Side-chain swaps in a nanobody against an ArsR-type protein

The starting design is a nanobody (VHH), modelled against an HTH arsR-type domain-containing protein from Hyphomicrobiales. All structures and binding effects here come from computation, and they may be mistaken.

Target sequence: MPSPAPDIEIAALGPAEIRSAAEVFKGLGHDGRLAALAFLADGEKSVGDICDHLHLNQPATSQILAALRASRLVAFRRDGKNVLYQLAAPELADLIRIAGRLKF

Starting nanobody: QVQLQESGGGLVAAGGSLRLSCAASGNTSSINSMGWYRQAPGKERELVASILRGGATHYADSVKGRFTISRDNAKNTVYLAMASLKPEDTAVYYCAAANSPQDEVIYTDPEDYDYWGQGTQVTVSS

The two are predicted to dock like this:
């Protein structure tokens, strides 16, 4: 097996990388935001789809999405009148999956 | 200023594959959205695929499942892997890039892109 890239060597993370990772985890540290991100793991969704999945009204869903945008955890595009959301990076799905498997 | 240089175009038989590259140079620190557009003779320029620095992507329906956009942020280079090519894919392929300093917006309109390459010809023979 070839030696992994530097981004696999956790002990070698520098201060800027640590700060960046901490900001990602701060954004993930919320039940509603995690639920929305998990729903996005398999592809883009409309705001209506997210409302239905979370069982929330549109203003509450919009607050979650605004927080996710502020944390740069979601990307979005316009498609006519619809706004479609997806994970900002596909690796976020892996991170959520691992976190869900941890037993403490 | 940002300069974009495409490479990898050429002639290929239907069913074949090609890989396009687009290297960005200059003041690239604010570039977030990059993408590929194509223009066939007599047609308007259309989106093929776009990708954000973080990896979020969007594909035109006509290429979904056959083309893959990827990027190497360290090299400021975006790639388009094209498989199962059809004569309808024949076009000049253009690389595009946009400043997007705040939001993670996936741009699909060509008017949202600030920088364009010169294009590379892809010809798929039947």
């Amino acid at each position: 097996m070839p030696s992994p890239a530097p981004d696999i060597e956790i002990a070698a993370l520098g201060p800027a990388e640590i700060r960046s990772a901490a900001e990602v985890f701060k954004g993930l540290g919320h039940d509603g935001r995690l639920a929305a991100l998990a729903f996005l793991a398999d592809g883009e969704k409309s705001v209506g789809d997210i409302c239905d999945h979370l069982h929330l009204n549109q203003p509450a869903t919009s607050q979650i999405l605004a927080a996710l945008r502020a944390s740069r955890l979601v990307a979005f595009r316009r498609d006519g009148k619809n706004v479609l959301y997806q994970l900002a990076a596909p690796e976020l799905a892996d991170l959520i999956r691992i976190a869900g498997r941890l037993k403490f | 200023q940002v300069q974009l240089q495409e490479s990898g175009g050429g002639l290929v038989a239907a069913g074949g594959s090609l890989r396009l590259s687009c290297a960005a140079s200059g003041n690239t620190s604010s570039i977030n959205s990059m993408g590929w557009y194509r223009q066939a003779p007599g047609k308007e320029r259309e989106l093929v695929a776009s990708i954000l620095r973080g990896g979020a992507t969007h594909y035109a329906d006509s290429v979904k499942g056959r083309f893959t956009i990827s990027r190497d942020n360290a090299k400021n280079t975006v790639y388009l892997a094209m498989a199962s090519l059809k004569p309808e894919d024949t076009a000049v392929y253009y690389c595009a890039a946009a400043n997007s300093p705040q939001d993670e917006v996936i741009y699909t309109d060509p008017e949202d892109y600030d920088y364009w390459g010169q294009g590379t010809q892809v010809t798929v023979s039947s």

Residues are numbered sequentially along each chain, not by an antibody scheme.

The nanobody sits against the target's strands and neighbouring loops using CDR2 and CDR3. In CDR2, A56 rests against target Q86 and A88 and shares a backbone hydrogen bond with A88. The backbone of T57 hydrogen-bonds to target Q86, while H58 lies against target R77 and hydrogen-bonds to it.

In CDR3, E104 and I106 both pair their backbones with that of target F76, which D103 and V105 also touch. E104 contacts target A75 and R72, forming a salt bridge with the arginine, and the backbone of Q102 hydrogen-bonds to that same arginine. I106 nestles against target A75 and Q86.

Each variant makes one swap in the nanobody and is compared with the baseline, meaning the best design so far.

1. How does V105G, in CDR3, change affinity for the target? Prediction: it probably lowers it. Valine lies against target F76, whereas glycine hardly reaches it, and the backbone hydrogen bond from Q102 to target R72 disappears too. Removing the side chain likely costs nonpolar contact and may loosen a stretch of loop that pairs with a target strand. The starting design remains the baseline.

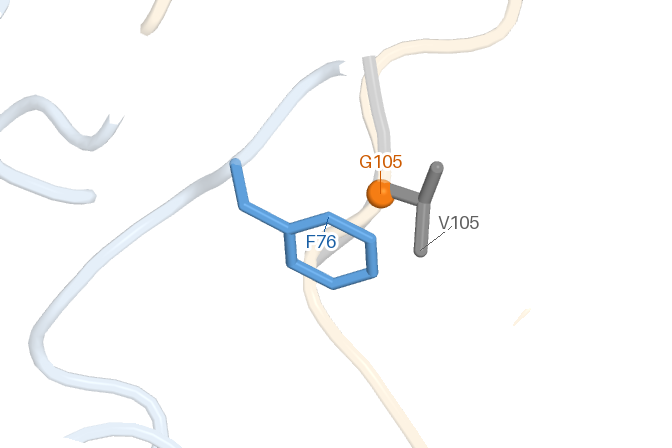
V105G beside target F76, with the old side chain in gray, the new one in orange and target residues in blue. Only one of the repeated predictions is pictured each time, with dashes for its possible hydrogen bonds; the description keeps to bonds found in a majority of the models.

2. Is binding impaired by S100E, in CDR3? Prediction: no, it is preserved at about the same level. Serine has no lasting contact with the target, and glutamate adds a salt bridge to target R72. That arginine already pairs with the nanobody's E104, so a second acid may add too little to repay the cost of shedding water and holding a flexible side chain still. The swap is not kept.

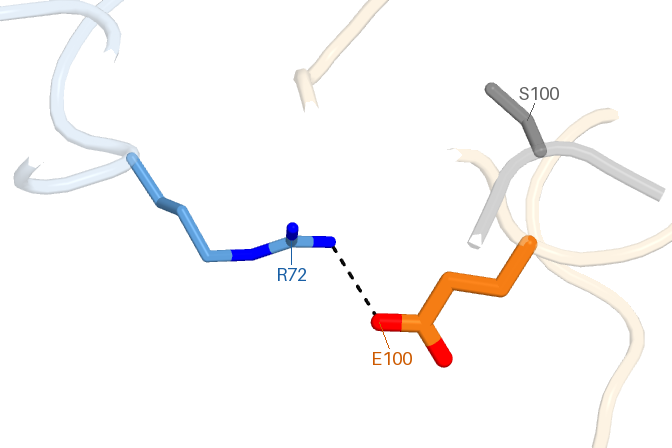
S100E and target R72.

3. If we make G54L, in CDR2, do we lose affinity? Prediction: no, we gain it. Glycine only grazes target A88, A89, P90 and E91, while leucine settles against A88 and A89. Two alanines offer a small nonpolar patch, and covering it plausibly outweighs the loss of the hydrogen bond from Q102 to target R72 in this variant. G54L enters the baseline.

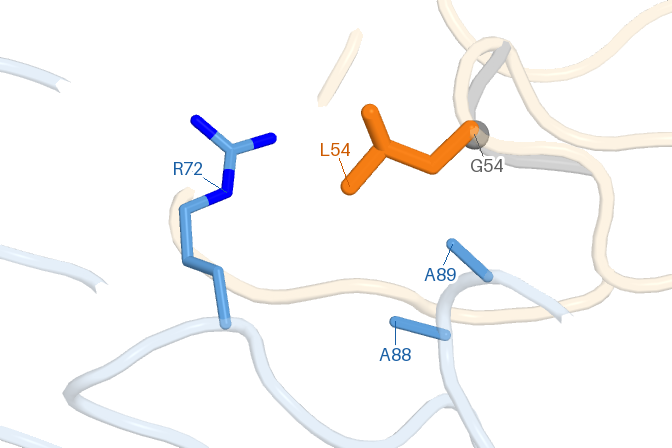
G54L with target R72, A88 and A89.

4. Suppose the baseline acquires L54H: which way does binding move? Prediction: downward, most likely. Leucine's close contact with target A88 and A89 gives way to a faint brush with those residues, P90 and E91. Histidine is flat and fairly polar, and it seems a poorer match for the alanines' methyl groups than a branched hydrocarbon. L54 stays.

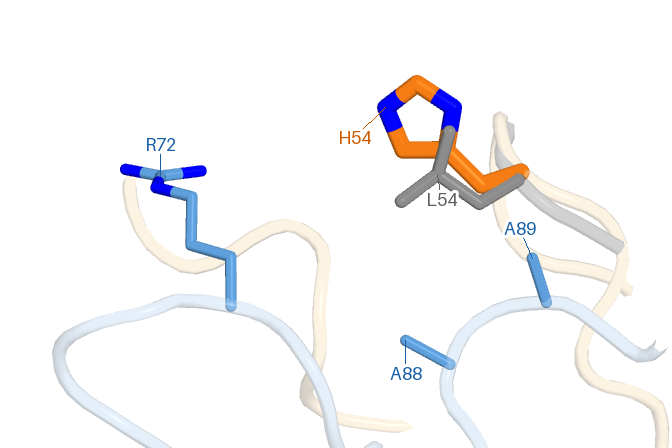
L54H with target R72, A88 and A89.

5. Claim: the I106V variant, changed in CDR3, binds better than the baseline. Agree or disagree? Prediction: disagree; it binds worse. In this baseline, isoleucine touches target A75, F76, R77 and Q86. Valine retains the backbone hydrogen bonding to F76 but none of that packing. The two side chains differ by a single carbon, which suggests that isoleucine's extra reach is what lets it meet both target strands. I106 stays.

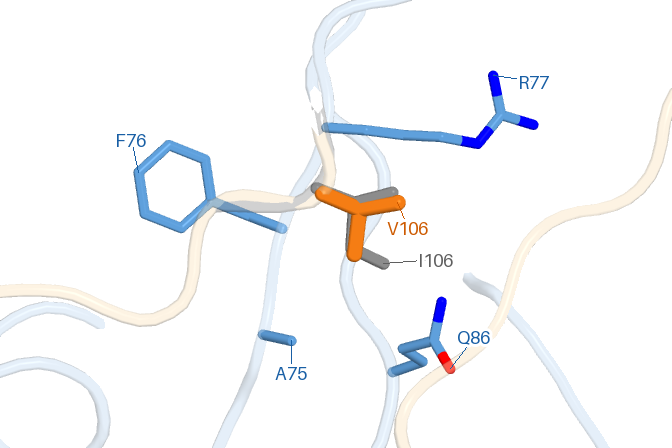
I106V with target A75, F76, R77 and Q86.

6. What does I106Y do to affinity? Prediction: it probably lowers it sharply. Isoleucine fits against target A75, F76, R77 and Q86, but with tyrosine the complex has no reliable modelled arrangement, so there are no new contacts to read. A long, rigid ring may simply not fit there. Taken with valine, this suggests a site that is particular about size in both directions. The baseline is unchanged.

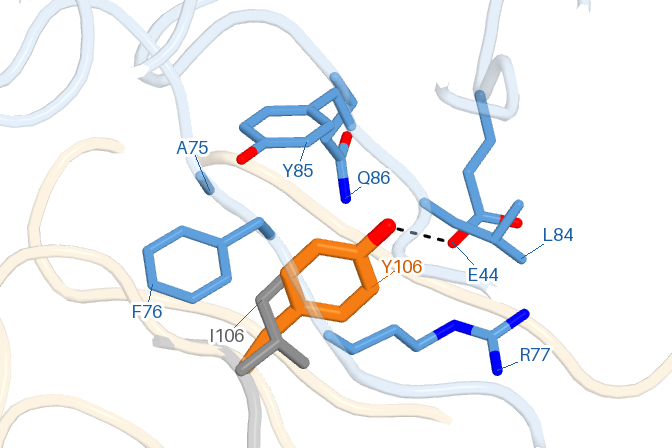
I106Y with target E44, A75, F76, R77, L84, Y85 and Q86.

7. Does H58Y, in CDR2, impair binding? Prediction: no, it holds about level. Histidine both lies against target R77 and hydrogen-bonds to it; tyrosine keeps the contact without the hydrogen bond. Aromatic rings often sit well against arginine, so either the larger ring compensates or the bond contributes little. With no gain to carry forward, H58 stays.

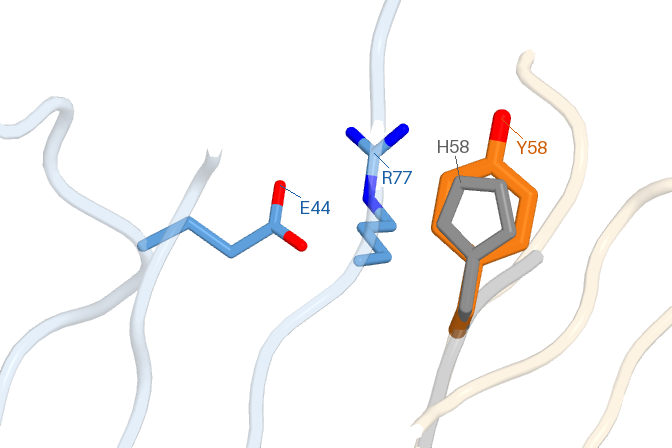
H58Y with target E44 and R77.

8. If we make A56L, in CDR2, is affinity lost? Prediction: yes, it falls steeply. Alanine tucks against target Q86 and A88 while its backbone bonds to that of A88. With leucine, no trustworthy placement on the target emerges. Where two backbones approach this closely, there may be room for little more than a methyl group. A56 stays.

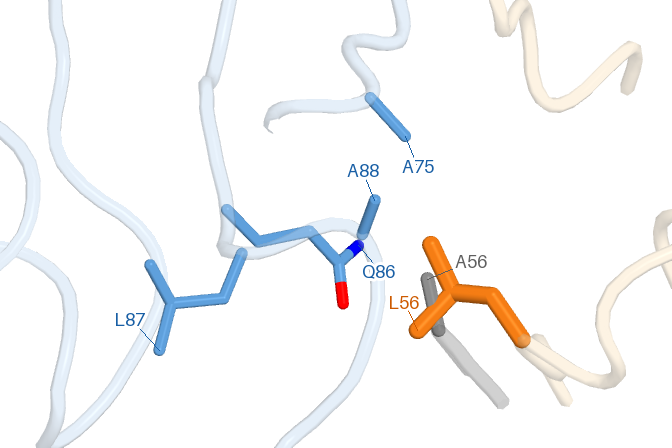
A56L with target A75, Q86, L87 and A88.

9. Imagine the baseline takes on L54R: in which direction does binding go? Prediction: most likely down. The new arginine gives up leucine's contacts with target A88 and A89 and lies against target R72, hydrogen-bonding to its backbone but bringing two positive charges together. The nanobody's E104 also loses its packing against target R72 and A75, gaining contact with F76. The uncovered alanines and the charge repulsion probably cost more than the new bond returns. L54 is retained.

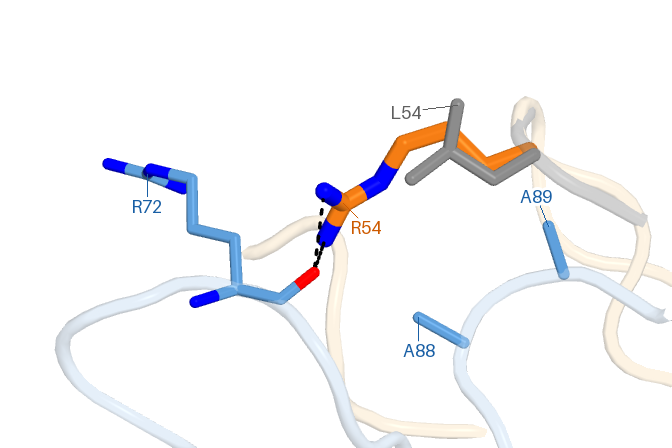
L54R with target R72, A88 and A89.

10. Claim: the A56V variant is a better binder than the baseline. Agree or disagree? Prediction: disagree; it binds far worse. Alanine's snug seat against target Q86 and A88 is again replaced by a complex that cannot be modelled with confidence. Valine is smaller than leucine, but it branches right beside the backbone, and even that much bulk appears too much here. The swap is dropped.

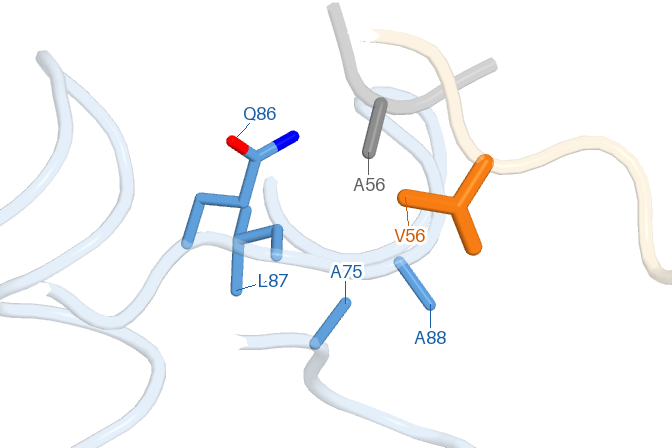
A56V with target A75, Q86, L87 and A88.

11. How does L54Y change affinity? Prediction: it probably reduces it greatly. Where leucine rests against target A88 and A89, tyrosine only skims R72, A88, A89 and P90, and the nanobody's E104 loses contact with target A75. Size alone is apparently not what this position needs. Histidine, arginine and tyrosine all fail to sit closely on the alanine pair, which points to leucine's shape and nonpolar character. The baseline keeps L54.

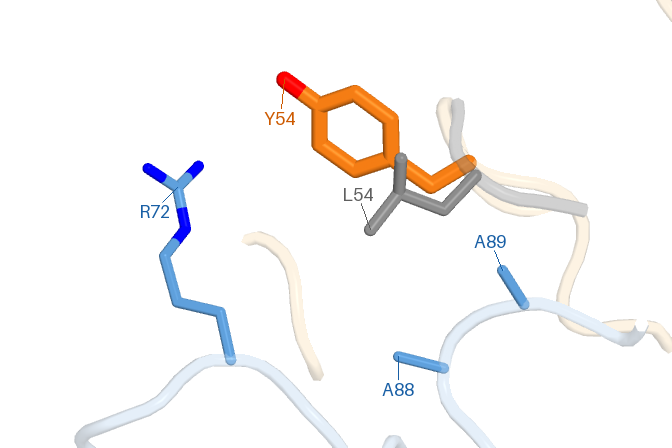
L54Y with target R72, A88 and A89.

12. Is binding impaired by E104W, in CDR3? Prediction: yes, it is. Glutamate forms a salt bridge with target R72 and touches both R72 and A75. Tryptophan keeps the backbone pairing with target F76, but its side chain lies against R69 and F76 instead. The large ring finds surface to cover, yet this seems not to replace the charge pair and the original fit. E104 stays.

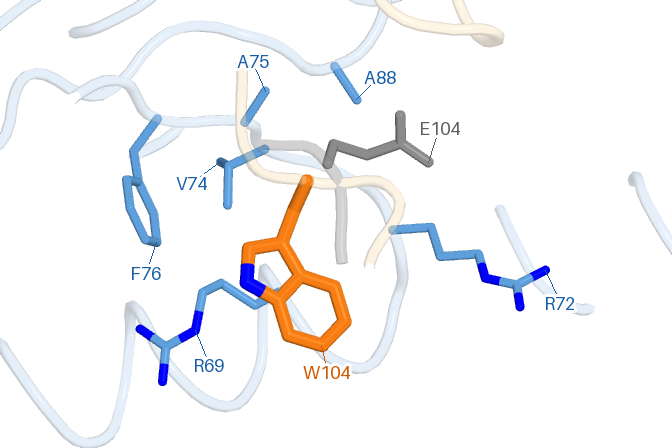
E104W with target R69, R72, V74, A75, F76 and A88.

13. If we make V105E, do we give up affinity? Prediction: no, we gain some. Like valine, glutamate lies against target F76, and it also reaches target R78 to form a salt bridge. Its methylene groups can supply the contact that glycine lacks while its tip adds a charge pair. Unlike S100E, this swap engages an arginine that has no acidic partner on the nanobody yet, which may explain the difference. The baseline becomes G54L/V105E.

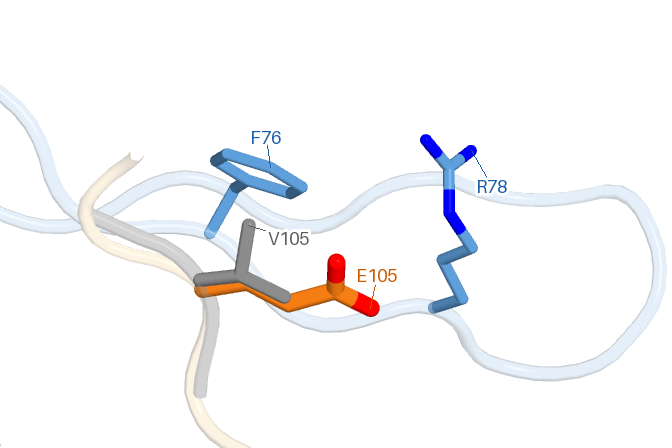
V105E with target F76 and R78.

14. If the baseline were to acquire I106E, where would binding move? Prediction: a long way down, most likely. Isoleucine here contacts target A75 and Q86. Glutamate touches target A75, F76 and R77, keeps the backbone pairing with F76 and hydrogen-bonds to Q86, but it also comes close to the negative charge of target E44. Repulsion, along with the cost of partly burying an acid, probably overwhelms those contacts. I106 is kept.

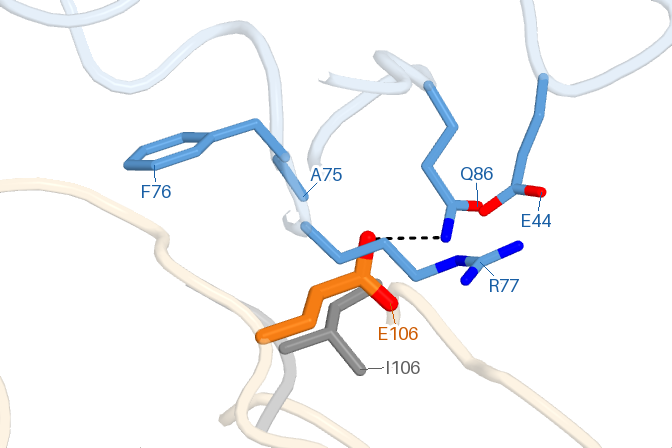
I106E with target E44, A75, F76, R77 and Q86.

15. Claim: the T57L variant, changed in CDR2, outdoes the baseline as a binder. Agree or disagree? Prediction: agree, it binds better. Threonine and leucine make the same backbone hydrogen bond to target Q86, and no new contact appears, so the contacts do not explain the gain. An effect on the shape of CDR2 is possible but unproven. The baseline becomes G54L/T57L/V105E.

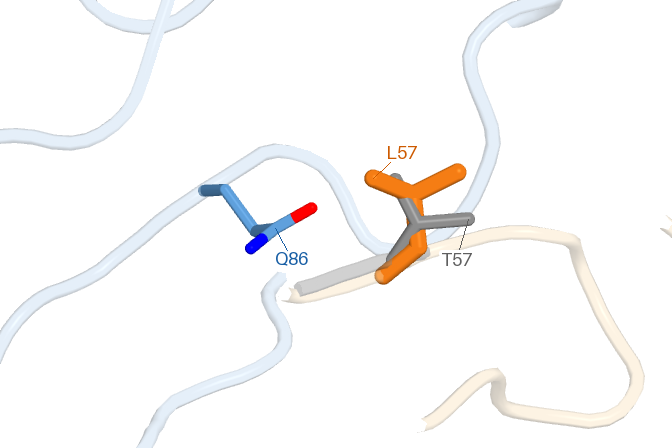
T57L and target Q86.

16. What effect does A56H have on affinity? Prediction: it probably cuts it severely. Histidine touches target A75 and A88, but alanine's contact with Q86 and its backbone bond to A88 are gone, and the nanobody shifts on the target. L54 trades target A89 for R72, D103 leaves target F76, and I106 leaves target Q86. In line with leucine and valine, extra bulk here seems to disturb the whole interface. A56 remains.

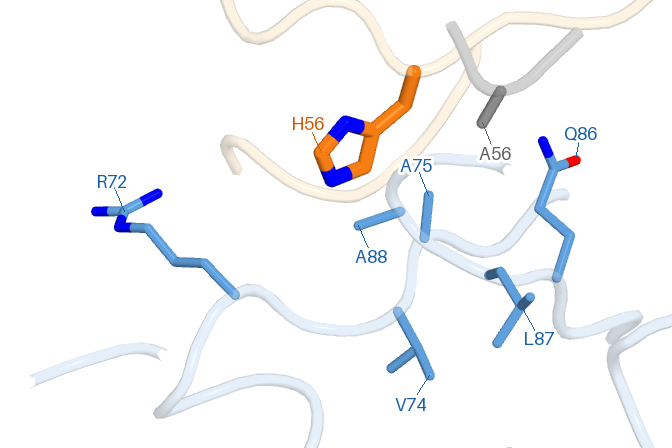
A56H with target R72, V74, A75, Q86, L87 and A88.

17. Does binding suffer from D112Y, in CDR3? Prediction: yes, it is weakened. Neither aspartate nor tyrosine keeps up any contact with the target, so the cause is not visible at the interface. The aspartate might support the loop's shape or offer a favourable charge near the target's arginines, but both ideas are conjecture. D112 stays.

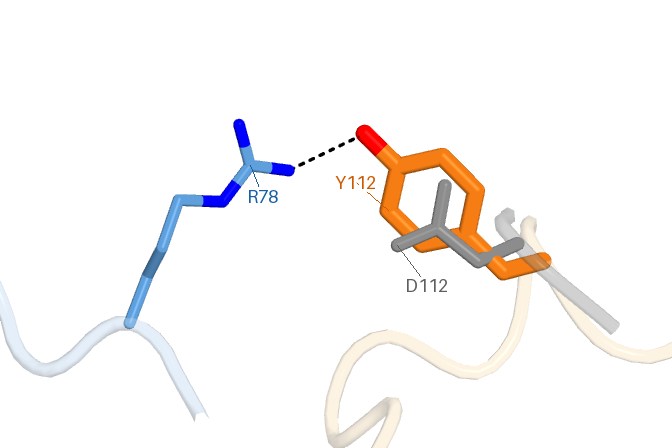
D112Y and target R78.

18. If we make L57H, do we lose affinity? Prediction: no, it is about the same. Histidine keeps leucine's backbone hydrogen bond to target Q86, and the bond from Q102 to target R72 reappears without a clear benefit. Since two such different side chains fare alike, leucine's advantage over threonine is unlikely to come from hydrophobicity alone. L57 stays in the baseline.

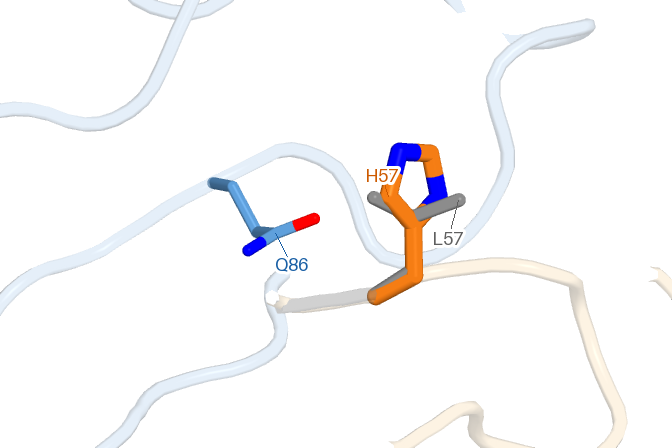
L57H and target Q86.

The best design overall is G54L/T57L/V105E. It is predicted to bind far better than the starting nanobody, and its interface is modelled with confidence.

Final nanobody: QVQLQESGGGLVAAGGSLRLSCAASGNTSSINSMGWYRQAPGKERELVASILRLGALHYADSVKGRFTISRDNAKNTVYLAMASLKPEDTAVYYCAAANSPQDEEIYTDPEDYDYWGQGTQVTVSS

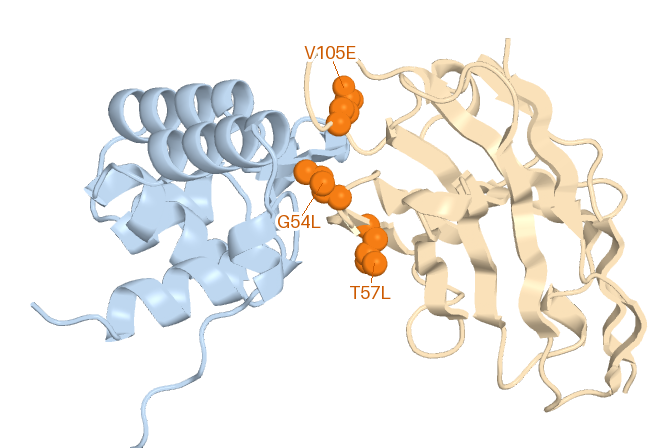
The whole final complex, with the target in pale blue, the nanobody in pale orange and the side chains that differ from the start as orange spheres.

What, then, does this target want from a binder? The predictions favor backbone pairing at two sites, nanobody positions 104 and 106 with target F76 and position 56 with target A88, supported by closely fitted side chains. They favor alanine at 56, where every larger residue tried fares far worse, and isoleucine at 106, where a shorter chain, an aromatic ring and an acid near target E44 all lose ground. At 54 they favor leucine over the target's A88 and A89, rather than glycine, a ring or a positive charge beside target R72.

For charge, the predictions favor glutamates at 104 and 105, paired with target R72 and R78, with the one at 105 also covering F76. Tryptophan at 104 and glycine at 105 are best avoided, and a further acid aimed at R72 from position 100 brings no clear predicted gain. There is more latitude at 58, where histidine or tyrosine can lie against target R77, and at 57, which bonds through its backbone and accepts leucine or histidine. Away from the direct contacts, the predictions favor keeping aspartate over tyrosine at 112.